# An antibody Fv against a NepR domain protein

The target is an anti-sigma factor NepR domain-containing protein from Hyphomicrobiales, possibly a single domain of it. The site is largely helical, mixing charged and nonpolar side chains, and takes in a short loop between helices.

Target sequence: MNADEFEAEISYLLNQMEHQPEDRYELYLQLQERIHEMQAYGMPIPEDLQRFVRDLEREFTQGAELGEEGEGDGGGDGGG

Starting Fv: VH: QITLKESGPTLVKPTQTLTLTCTVSGFSMTRYLVHWIRQPPGKALEWLGVIYTKGIIAYNAAFMSRLTITKDNSKNQVVLTMNNMDPVDTATYYCARSYQVELDLDYWGQGTLVTVSS VL: DIQMTQSPSSLSASVGDRVTITCKASQDISSNLAWYQQKPGKAPKLLIYDADDRHTGVPDRFSGSGYGTDFTFTISSLQPEDIATYFCQQTYTGHLTFGQGTKLEIK

Predicted structure:
Amino acid sequence: MNADEFEAEISYLLNQMEHQPEDRYELYLQLQERIHEMQAYGMPIPEDLQRFVRDLEREFTQGAELGEEGEGDGGGDGGG
Amino acid sequence: QITLKESGPTLVKPTQTLTLTCTVSGFSMTRYLVHWIRQPPGKALEWLGVIYTKGIIAYNAAFMSRLTITKDNSKNQVVLTMNNMDPVDTATYYCARSYQVELDLDYWGQGTLVTVSS
Amino acid sequence: DIQMTQSPSSLSASVGDRVTITCKASQDISSNLAWYQQKPGKAPKLLIYDADDRHTGVPDRFSGSGYGTDFTFTISSLQPEDIATYFCQQTYTGHLTFGQGTKLEIK
Repeated sequence: MNADEFEAEISYLLNQMEHQPEDRYELYLQLQERIHEMQAYGMPIPEDLQRFVRDLEREFTQGAELGEEGEGDGGGDGGG
Repeated sequence: QITLKESGPTLVKPTQTLTLTCTVSGFSMTRYLVHWIRQPPGKALEWLGVIYTKGIIAYNAAFMSRLTITKDNSKNQVVLTMNNMDPVDTATYYCARSYQVELDLDYWGQGTLVTVSS
Repeated sequence: DIQMTQSPSSLSASVGDRVTITCKASQDISSNLAWYQQKPGKAPKLLIYDADDRHTGVPDRFSGSGYGTDFTFTISSLQPEDIATYFCQQTYTGHLTFGQGTKLEIK
């Protein structure tokens, strides 16, 4: 896949993320896979895309941690 | 705690195949990548390769004809196989992790010295 | 592939000195550079990522700067425990490459 084809697929996914927010995590995983293909091919990731995906990666990683930390529905361990 | 640990033989003979296993704990290999790196005694670090979450693999071109990297998420293991070992392949072998897109290596295993000699 | 060249290859300094190490990339890598500390017999430890961001738990005396091809790593006041070899690494492409290292010793 060449750079133009990656750019087109990335643009499509970014548009879908904006249009279909309930599918945000699944679309993020597809975006991540395209970026992995670029990285494996030795292609650089544009700075603005890299920053955007870094923020998403931290959002979904921190979201899992936040669910453990204080958003727990059980409340049983939060009796502090 | 985040840990990575390399295991396998410490002595191999020339022409033999090296198999090393990286066992990880404290993080999921569905969220982080595990890379293989080596360091010949007194020399610079050499990146060997990475297996991505969906199984795409990147290898250092200098080694790609001799390398295979596989993983088993259920066992928390990443396996490096390197064929046709030579004395110049004597090195400490490390596994290390990165985020999926940010490729700085934030946690490393302790390393295992592999000596290749007759 | 992107070559990373460090200088100097070795350096002697006194406790309290300001220490500066440079790293040069063979092409523009933007800010995609990390610095590592490696003590004898140990694995490398990440100090700086994205050229100037300190990794969690890294003391304030360690800093990085640069953009493009020329990068600098600084220890503002050298401590005895900072004796190590320091490496830069580009993360601009997925084919990671490292500098040759700078060995830091106490006078």

All structures and binding outcomes here are computed predictions, not assay measurements. Numbering runs sequentially along each chain rather than by an antibody scheme.

At the outset, heavy-chain CDR-H2 lies along the target helix bearing Glu33, His36 and Ala40, while CDR-H3 reaches across to target Val53, Arg54 and Glu57. The light chain covers the target loop at Gly42 and Pro44 and the helix that follows. Each mutant is compared with its parent, the best design so far.

## The light-chain rim

Swap in light-chain p.Ser30Thr and the Fv is predicted to bind much like the parent. In CDR-L1, serine only grazes target Glu47, whereas threonine hydrogen-bonds to it and rests against it. The closer contact brings no evident benefit, so serine stays.

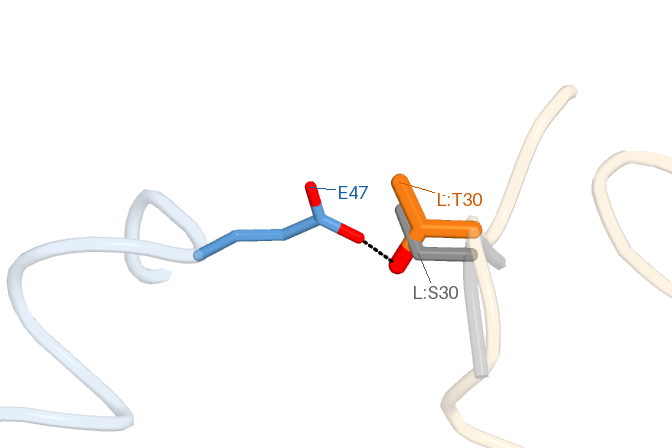
Light-chain p.Ser30Thr beside target Glu47, with the old side chain in gray, the new one in orange and the target in blue. Each close-up shows one of several predicted models, with close polar atoms joined by dashes; the description keeps to bonds found in a majority of the models.

In the modelled complex, the light-chain p.Tyr49Thr mutant binds about as favorably as the parent. This framework tyrosine just brushes target Arg58, and the shorter threonine makes no lasting contact. The ring appears to contribute little, and the parent is retained.

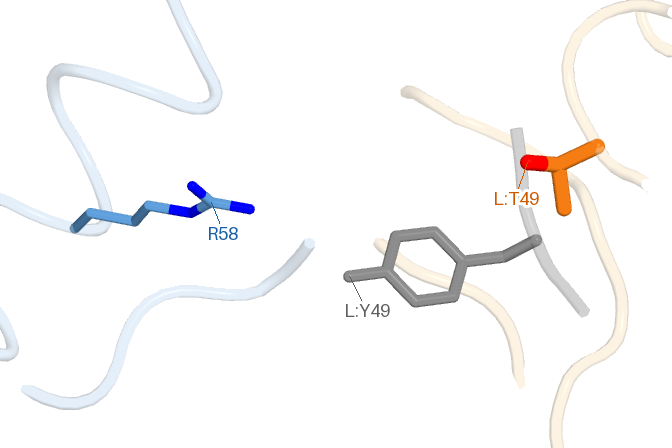
Light-chain p.Tyr49Thr with target Arg58.

## CDR-H2, CDR-H3 and their neighbors

With heavy-chain p.Ala58Gly, predicted affinity is higher than the parent's. The CDR-H2 alanine sits against target Ala40, which glycine hardly touches. Losing a contact does not itself explain a gain, but the pose shifts, and removing the methyl may let the Fv settle better against the helix. This mutant becomes the parent.

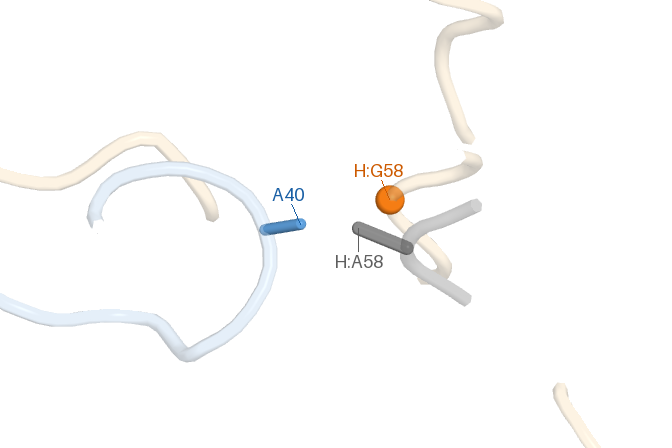
Heavy-chain p.Ala58Gly with target Ala40.

Combine heavy-chain p.Glu102Ser with light-chain p.Tyr92Val and computed binding ends up about where it was. In CDR-H3, a salt bridge to target Arg54 gives way to a hydrogen bond, and a negative charge close to target Glu57 disappears. In CDR-L3, valine still meets target Pro44 and adds a backbone hydrogen bond to target Ile45. Gains and losses may cancel, and neither swap is kept.

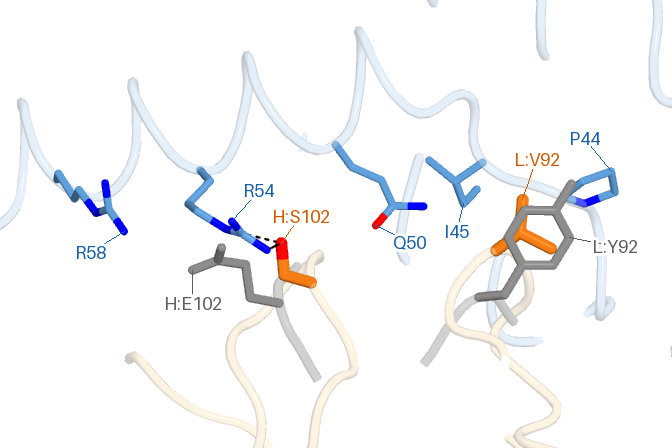
Light-chain p.Tyr92Val and heavy-chain p.Glu102Ser with target Pro44, Ile45, Gln50, Arg54 and Arg58.

The mutant carrying heavy-chain p.Arg31Ile, p.Tyr99Phe and p.Gln100Gly binds more favorably than the parent in the model. In CDR-H1, isoleucine keeps arginine's contact with target Thr61 but forfeits its salt bridge to target Glu69. Phenylalanine lies against target Glu57, as tyrosine does, and also reaches Thr61. Glycine gives up glutamine's packing against target Gln32, His36 and Glu57, keeping only a backbone hydrogen bond to His36.

Nearby, heavy-chain Val101 gains packing and a backbone hydrogen bond with target Glu57, and heavy-chain Tyr52 now bonds to the backbone of target Ala40. This mutant alone cannot apportion the credit, and all three swaps go forward.

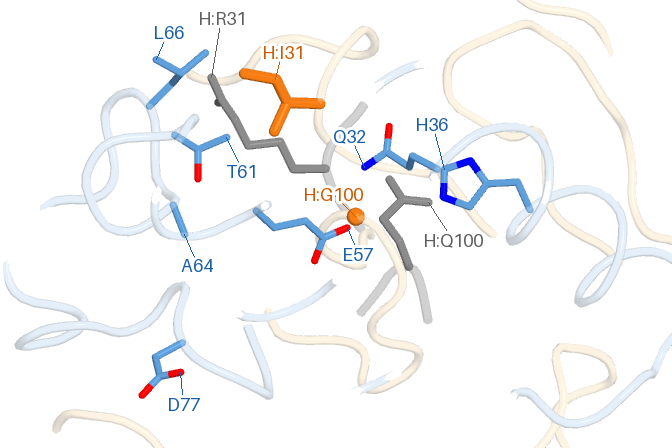
Heavy-chain p.Gln100Gly and p.Arg31Ile with target residues including Gln32, His36, Glu57 and Thr61.

The reversion heavy-chain p.Gly100Gln has lower predicted affinity than the parent. Glutamine hydrogen-bonds to target Gln32 and His36 and leans on Glu57, but heavy-chain Val101 loses its own hold on that glutamate. Because this swap isolates the position, it supports keeping glycine, probably because having no side chain lets the loop's backbone fit the target more closely.

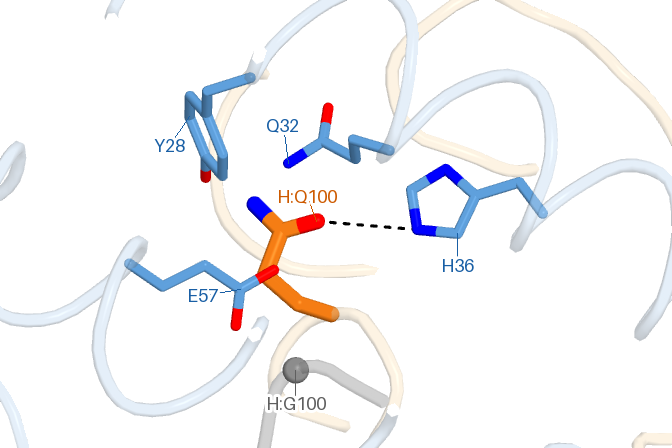
Heavy-chain p.Gly100Gln with target Tyr28, Gln32, His36 and Glu57.

Put in heavy-chain p.Ile56Thr and the Fv is expected to bind about as well as the parent. Isoleucine in CDR-H2 rests on target Glu37, while the smaller, polar threonine merely skims target Ala40. That packing seems dispensable, though without a gain the isoleucine remains.

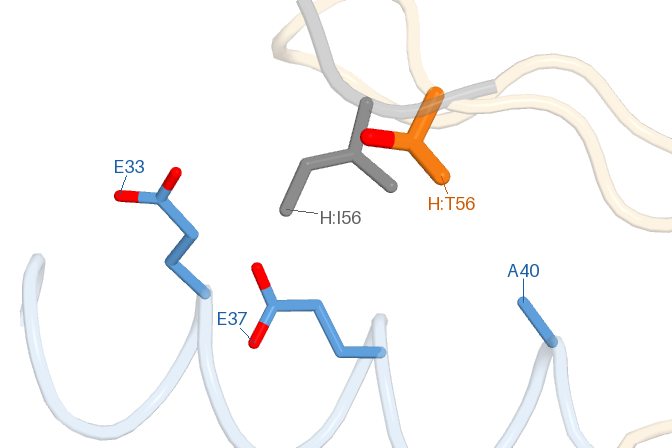
Heavy-chain p.Ile56Thr with target Glu33, Glu37 and Ala40.

Modelled with the target, the heavy-chain p.Gly100Tyr mutant binds far less favorably than the parent. Where glycine offers only its backbone, tyrosine contacts target Gln32, Ile35, His36, Val53 and Glu57, and hydrogen-bonds to Gln39 and Glu57. However, heavy-chain Val101 loses its backbone bonds to those last two residues. Glycine, glutamine and tyrosine fare worse in order of size, suggesting that bulk here unseats the loop. Glycine stays.

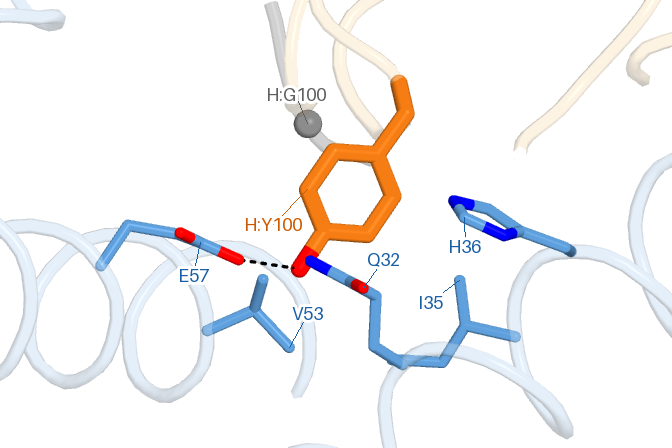
Heavy-chain p.Gly100Tyr with target Gln32, Ile35, His36, Val53 and Glu57.

## Around target His36 and Ala40

For heavy-chain p.Gly58Met and p.Tyr107His together with light-chain p.His95Tyr, computed affinity is far below the parent's. Methionine restores packing against target Ala40, and heavy-chain position 107 has no stable contact either way. In CDR-L3, histidine bonds to the backbone of target Ala40 and lies against Gly42, while tyrosine does neither. Heavy-chain Tyr52 also loses its bond to that backbone. Crowding at the helix end is plausible, but no single swap can be blamed, and all are dropped.

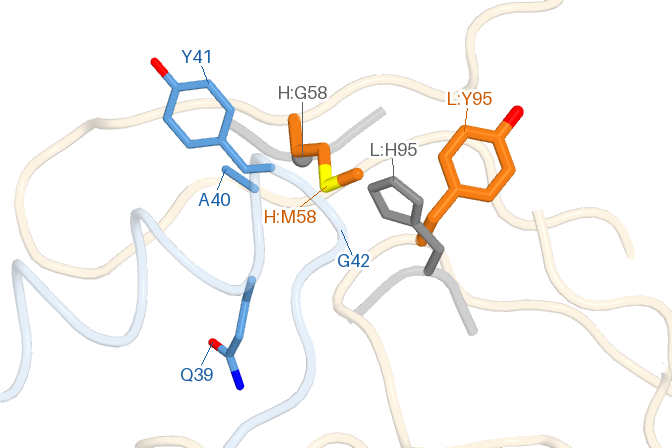
Light-chain p.His95Tyr and heavy-chain p.Gly58Met with target Gln39, Ala40, Tyr41 and Gly42.

Swap in heavy-chain p.Tyr52Glu and p.Glu102Gly plus light-chain p.His55Tyr, and the Fv ends up a weaker predicted binder. The CDR-H2 tyrosine spans target His36, Gln39 and Ala40, whereas glutamate keeps only His36 and brings negative charge to an already acidic helix. Glycine surrenders the salt bridge to target Arg54, and heavy-chain Gly100 loses its bond to target His36. The light-chain position has no steady contact before or after, so the heavy-chain losses are the likelier cause. The parent stands.

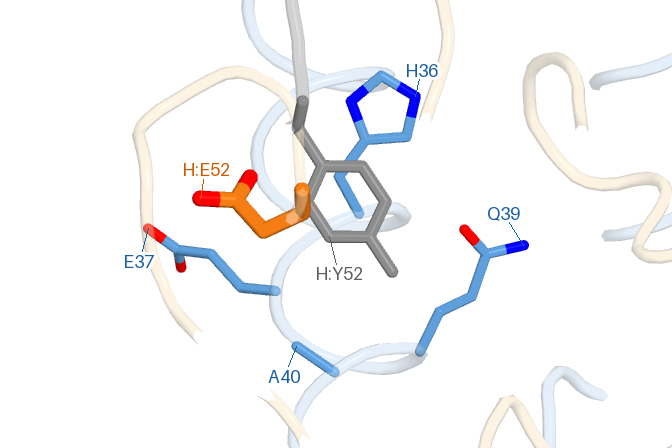
Heavy-chain p.Tyr52Glu with target His36, Glu37, Gln39 and Ala40.

In the computed complex, heavy-chain p.Leu33Thr with p.Asp106Tyr binds about as favorably as the parent. Either residue at the CDR-H1 position only grazes target His36, and neither at the CDR-H3 position engages the target consistently. Heavy-chain Tyr52 loses its contact with target Gln39 and its bond to Ala40, perhaps offset by heavy-chain Ile56 reaching target Glu33. The swaps are not carried forward.

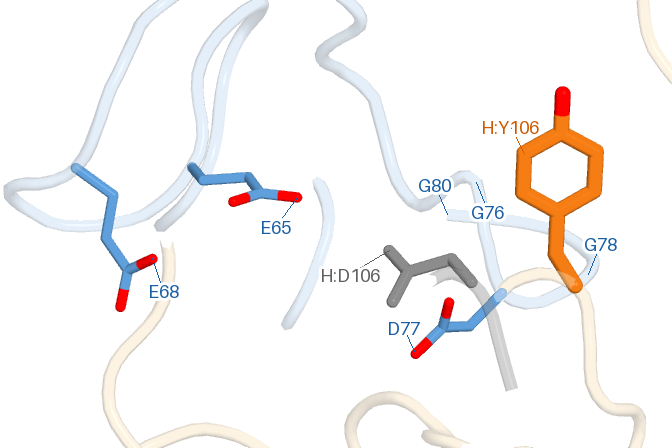
Heavy-chain p.Asp106Tyr with target residues including Glu65, Glu68 and Asp77.

## Across the helices and out to the edges

Predicted affinity for the heavy-chain p.Val101Ile and p.Glu102Ser mutant is higher than the parent's. Valine contacts target Ile35, Val53 and Glu57. Isoleucine trades the Glu57 packing for target Gln50 and Arg54, while preserving the backbone bonds to Gln39 and Glu57. Serine again replaces the salt bridge to target Arg54 with a hydrogen bond and removes the like charge near Glu57.

The earlier serine-containing mutant is neutral, which hints that the larger hydrophobic side chain helps, but neither swap is tested alone. Both enter the parent.

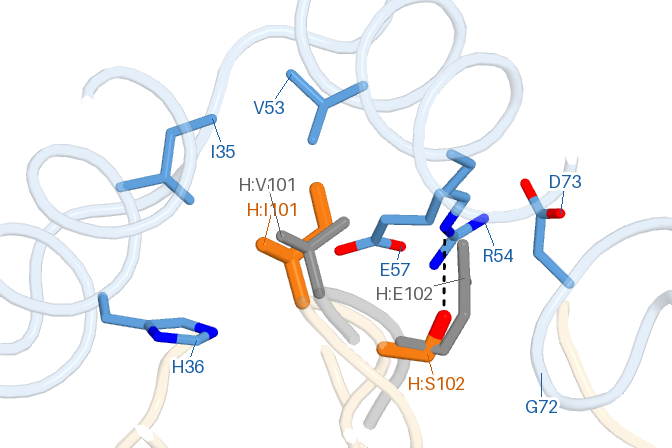
Heavy-chain p.Val101Ile and p.Glu102Ser with target residues including Ile35, Val53, Arg54 and Glu57.

Introduce heavy-chain p.Tyr52Asn and p.Phe99Arg with light-chain p.Tyr49Gln, and predicted binding is far weaker. The heavy-chain swaps remove one ring from target His36, Gln39 and Ala40 and another from Glu57 and Thr61, while the light-chain tyrosine has no stable contact to lose. The mutant cannot be placed reliably on the target, so lost aromatic packing is only an inference. None of these swaps is kept.

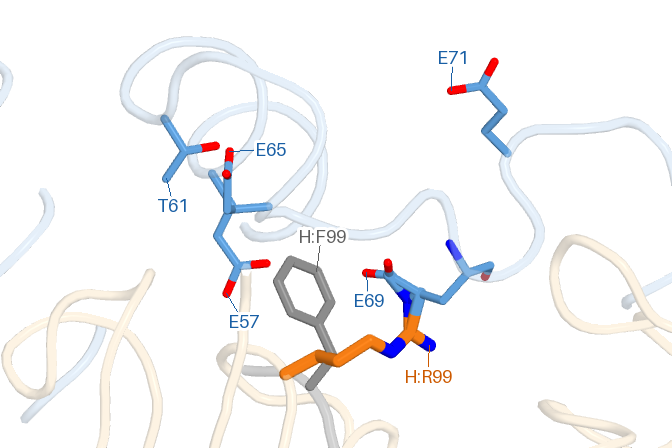
Heavy-chain p.Phe99Arg with target Glu57, Thr61, Glu65, Glu69 and Glu71.

When modelled, heavy-chain p.Tyr52Ser and p.Leu103His with light-chain p.Asn32His binds far less favorably than the parent. In the parent, the tyrosine covers the target helix from His36 to Ala40, the CDR-H3 leucine meets target Gln39, and the CDR-L1 asparagine brushes target Gln50. The new arrangement is too uncertain to read contacts from. Stripping nonpolar surface from around target Gln39 may be responsible, and the parent is unchanged.

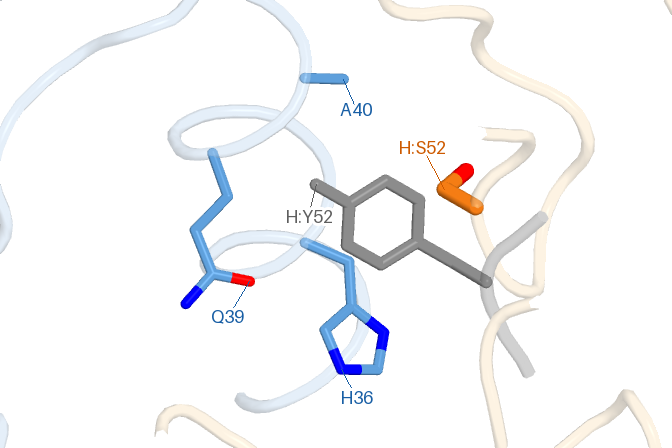
Heavy-chain p.Tyr52Ser with target His36, Gln39 and Ala40.

The expected affinity of heavy-chain p.Lys54Arg is about the same as the parent's. Lysine in CDR-H2 lies against target Glu33, and arginine adds a salt bridge to it. The cost of desolvating the charges may offset that pairing. Lysine is retained.

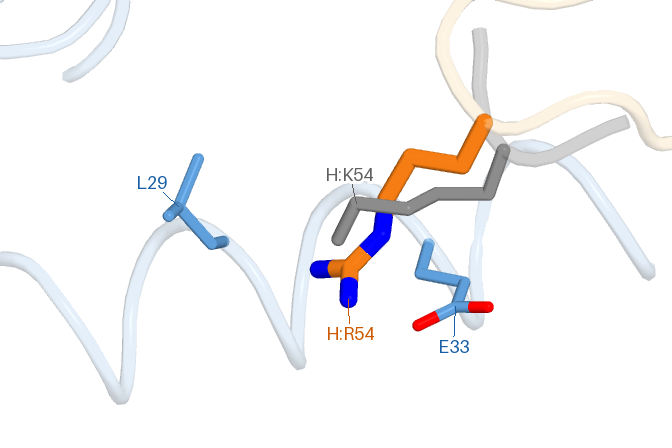
Heavy-chain p.Lys54Arg with target Leu29 and Glu33.

Swap in light-chain p.Ser30Asn and modelled binding stays close to the parent's. Serine, which hydrogen-bonds to target Glu47 in this parent, gives way to an asparagine that simply rests against it. As with threonine, the choice of small polar side chain seems to matter little, and serine stays.

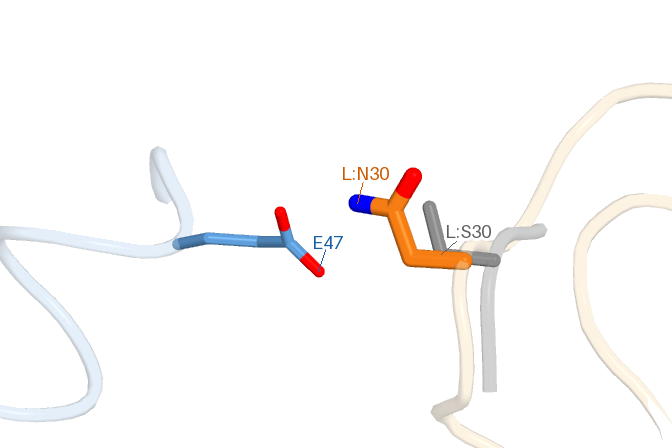
Light-chain p.Ser30Asn with target Glu47.

## The whole interface

The best design carries heavy-chain p.Arg31Ile, p.Ala58Gly, p.Tyr99Phe, p.Gln100Gly, p.Val101Ile and p.Glu102Ser, with the light chain unchanged. It is predicted to bind far better than the starting Fv, through a confidently modelled interface.

Final Fv: VH: QITLKESGPTLVKPTQTLTLTCTVSGFSMTIYLVHWIRQPPGKALEWLGVIYTKGIIGYNAAFMSRLTITKDNSKNQVVLTMNNMDPVDTATYYCARSFGISLDLDYWGQGTLVTVSS VL: DIQMTQSPSSLSASVGDRVTITCKASQDISSNLAWYQQKPGKAPKLLIYDADDRHTGVPDRFSGSGYGTDFTFTISSLQPEDIATYFCQQTYTGHLTFGQGTKLEIK

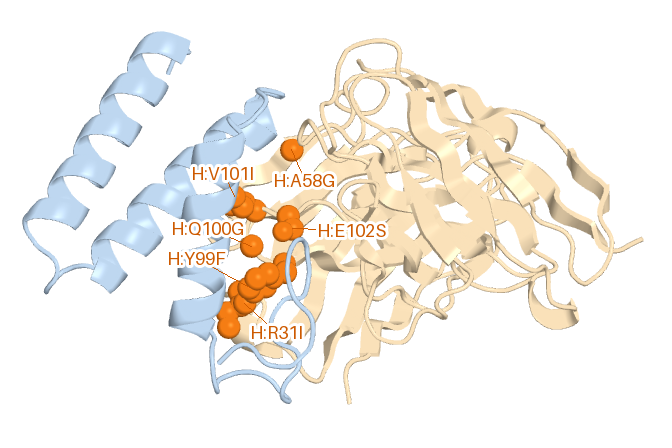
The final complex, with the target in pale blue, the Fv in pale orange and side chains that differ from the start as orange spheres.

The predictions favor a CDR-H3 whose backbone can hydrogen-bond to target His36, Gln39 and Glu57. The clearest preference is for glycine at heavy-chain position 100. Around it, though supported only by combined swaps, are an aromatic heavy-chain Phe99 on target Glu57 and Thr61, a hydrophobic heavy-chain Ile101 on target Ile35 and Val53, and a neutral, polar heavy-chain Ser102 beside target Arg54.

Near target Ala40, they favor glycine at heavy-chain position 58 and suggest keeping heavy-chain Tyr52, heavy-chain Leu103 and light-chain His95. Every mutant replacing one of those three fares worse, although always alongside other swaps. Light-chain Asp50 pairs with target Arg54 in both the starting and final designs, but is never varied.

The changes to avoid are added bulk at heavy-chain positions 58 and 100 and, probably, loss of the ring at heavy-chain position 52. Extra polar contacts with target Glu33 or Glu47 buy little predicted affinity.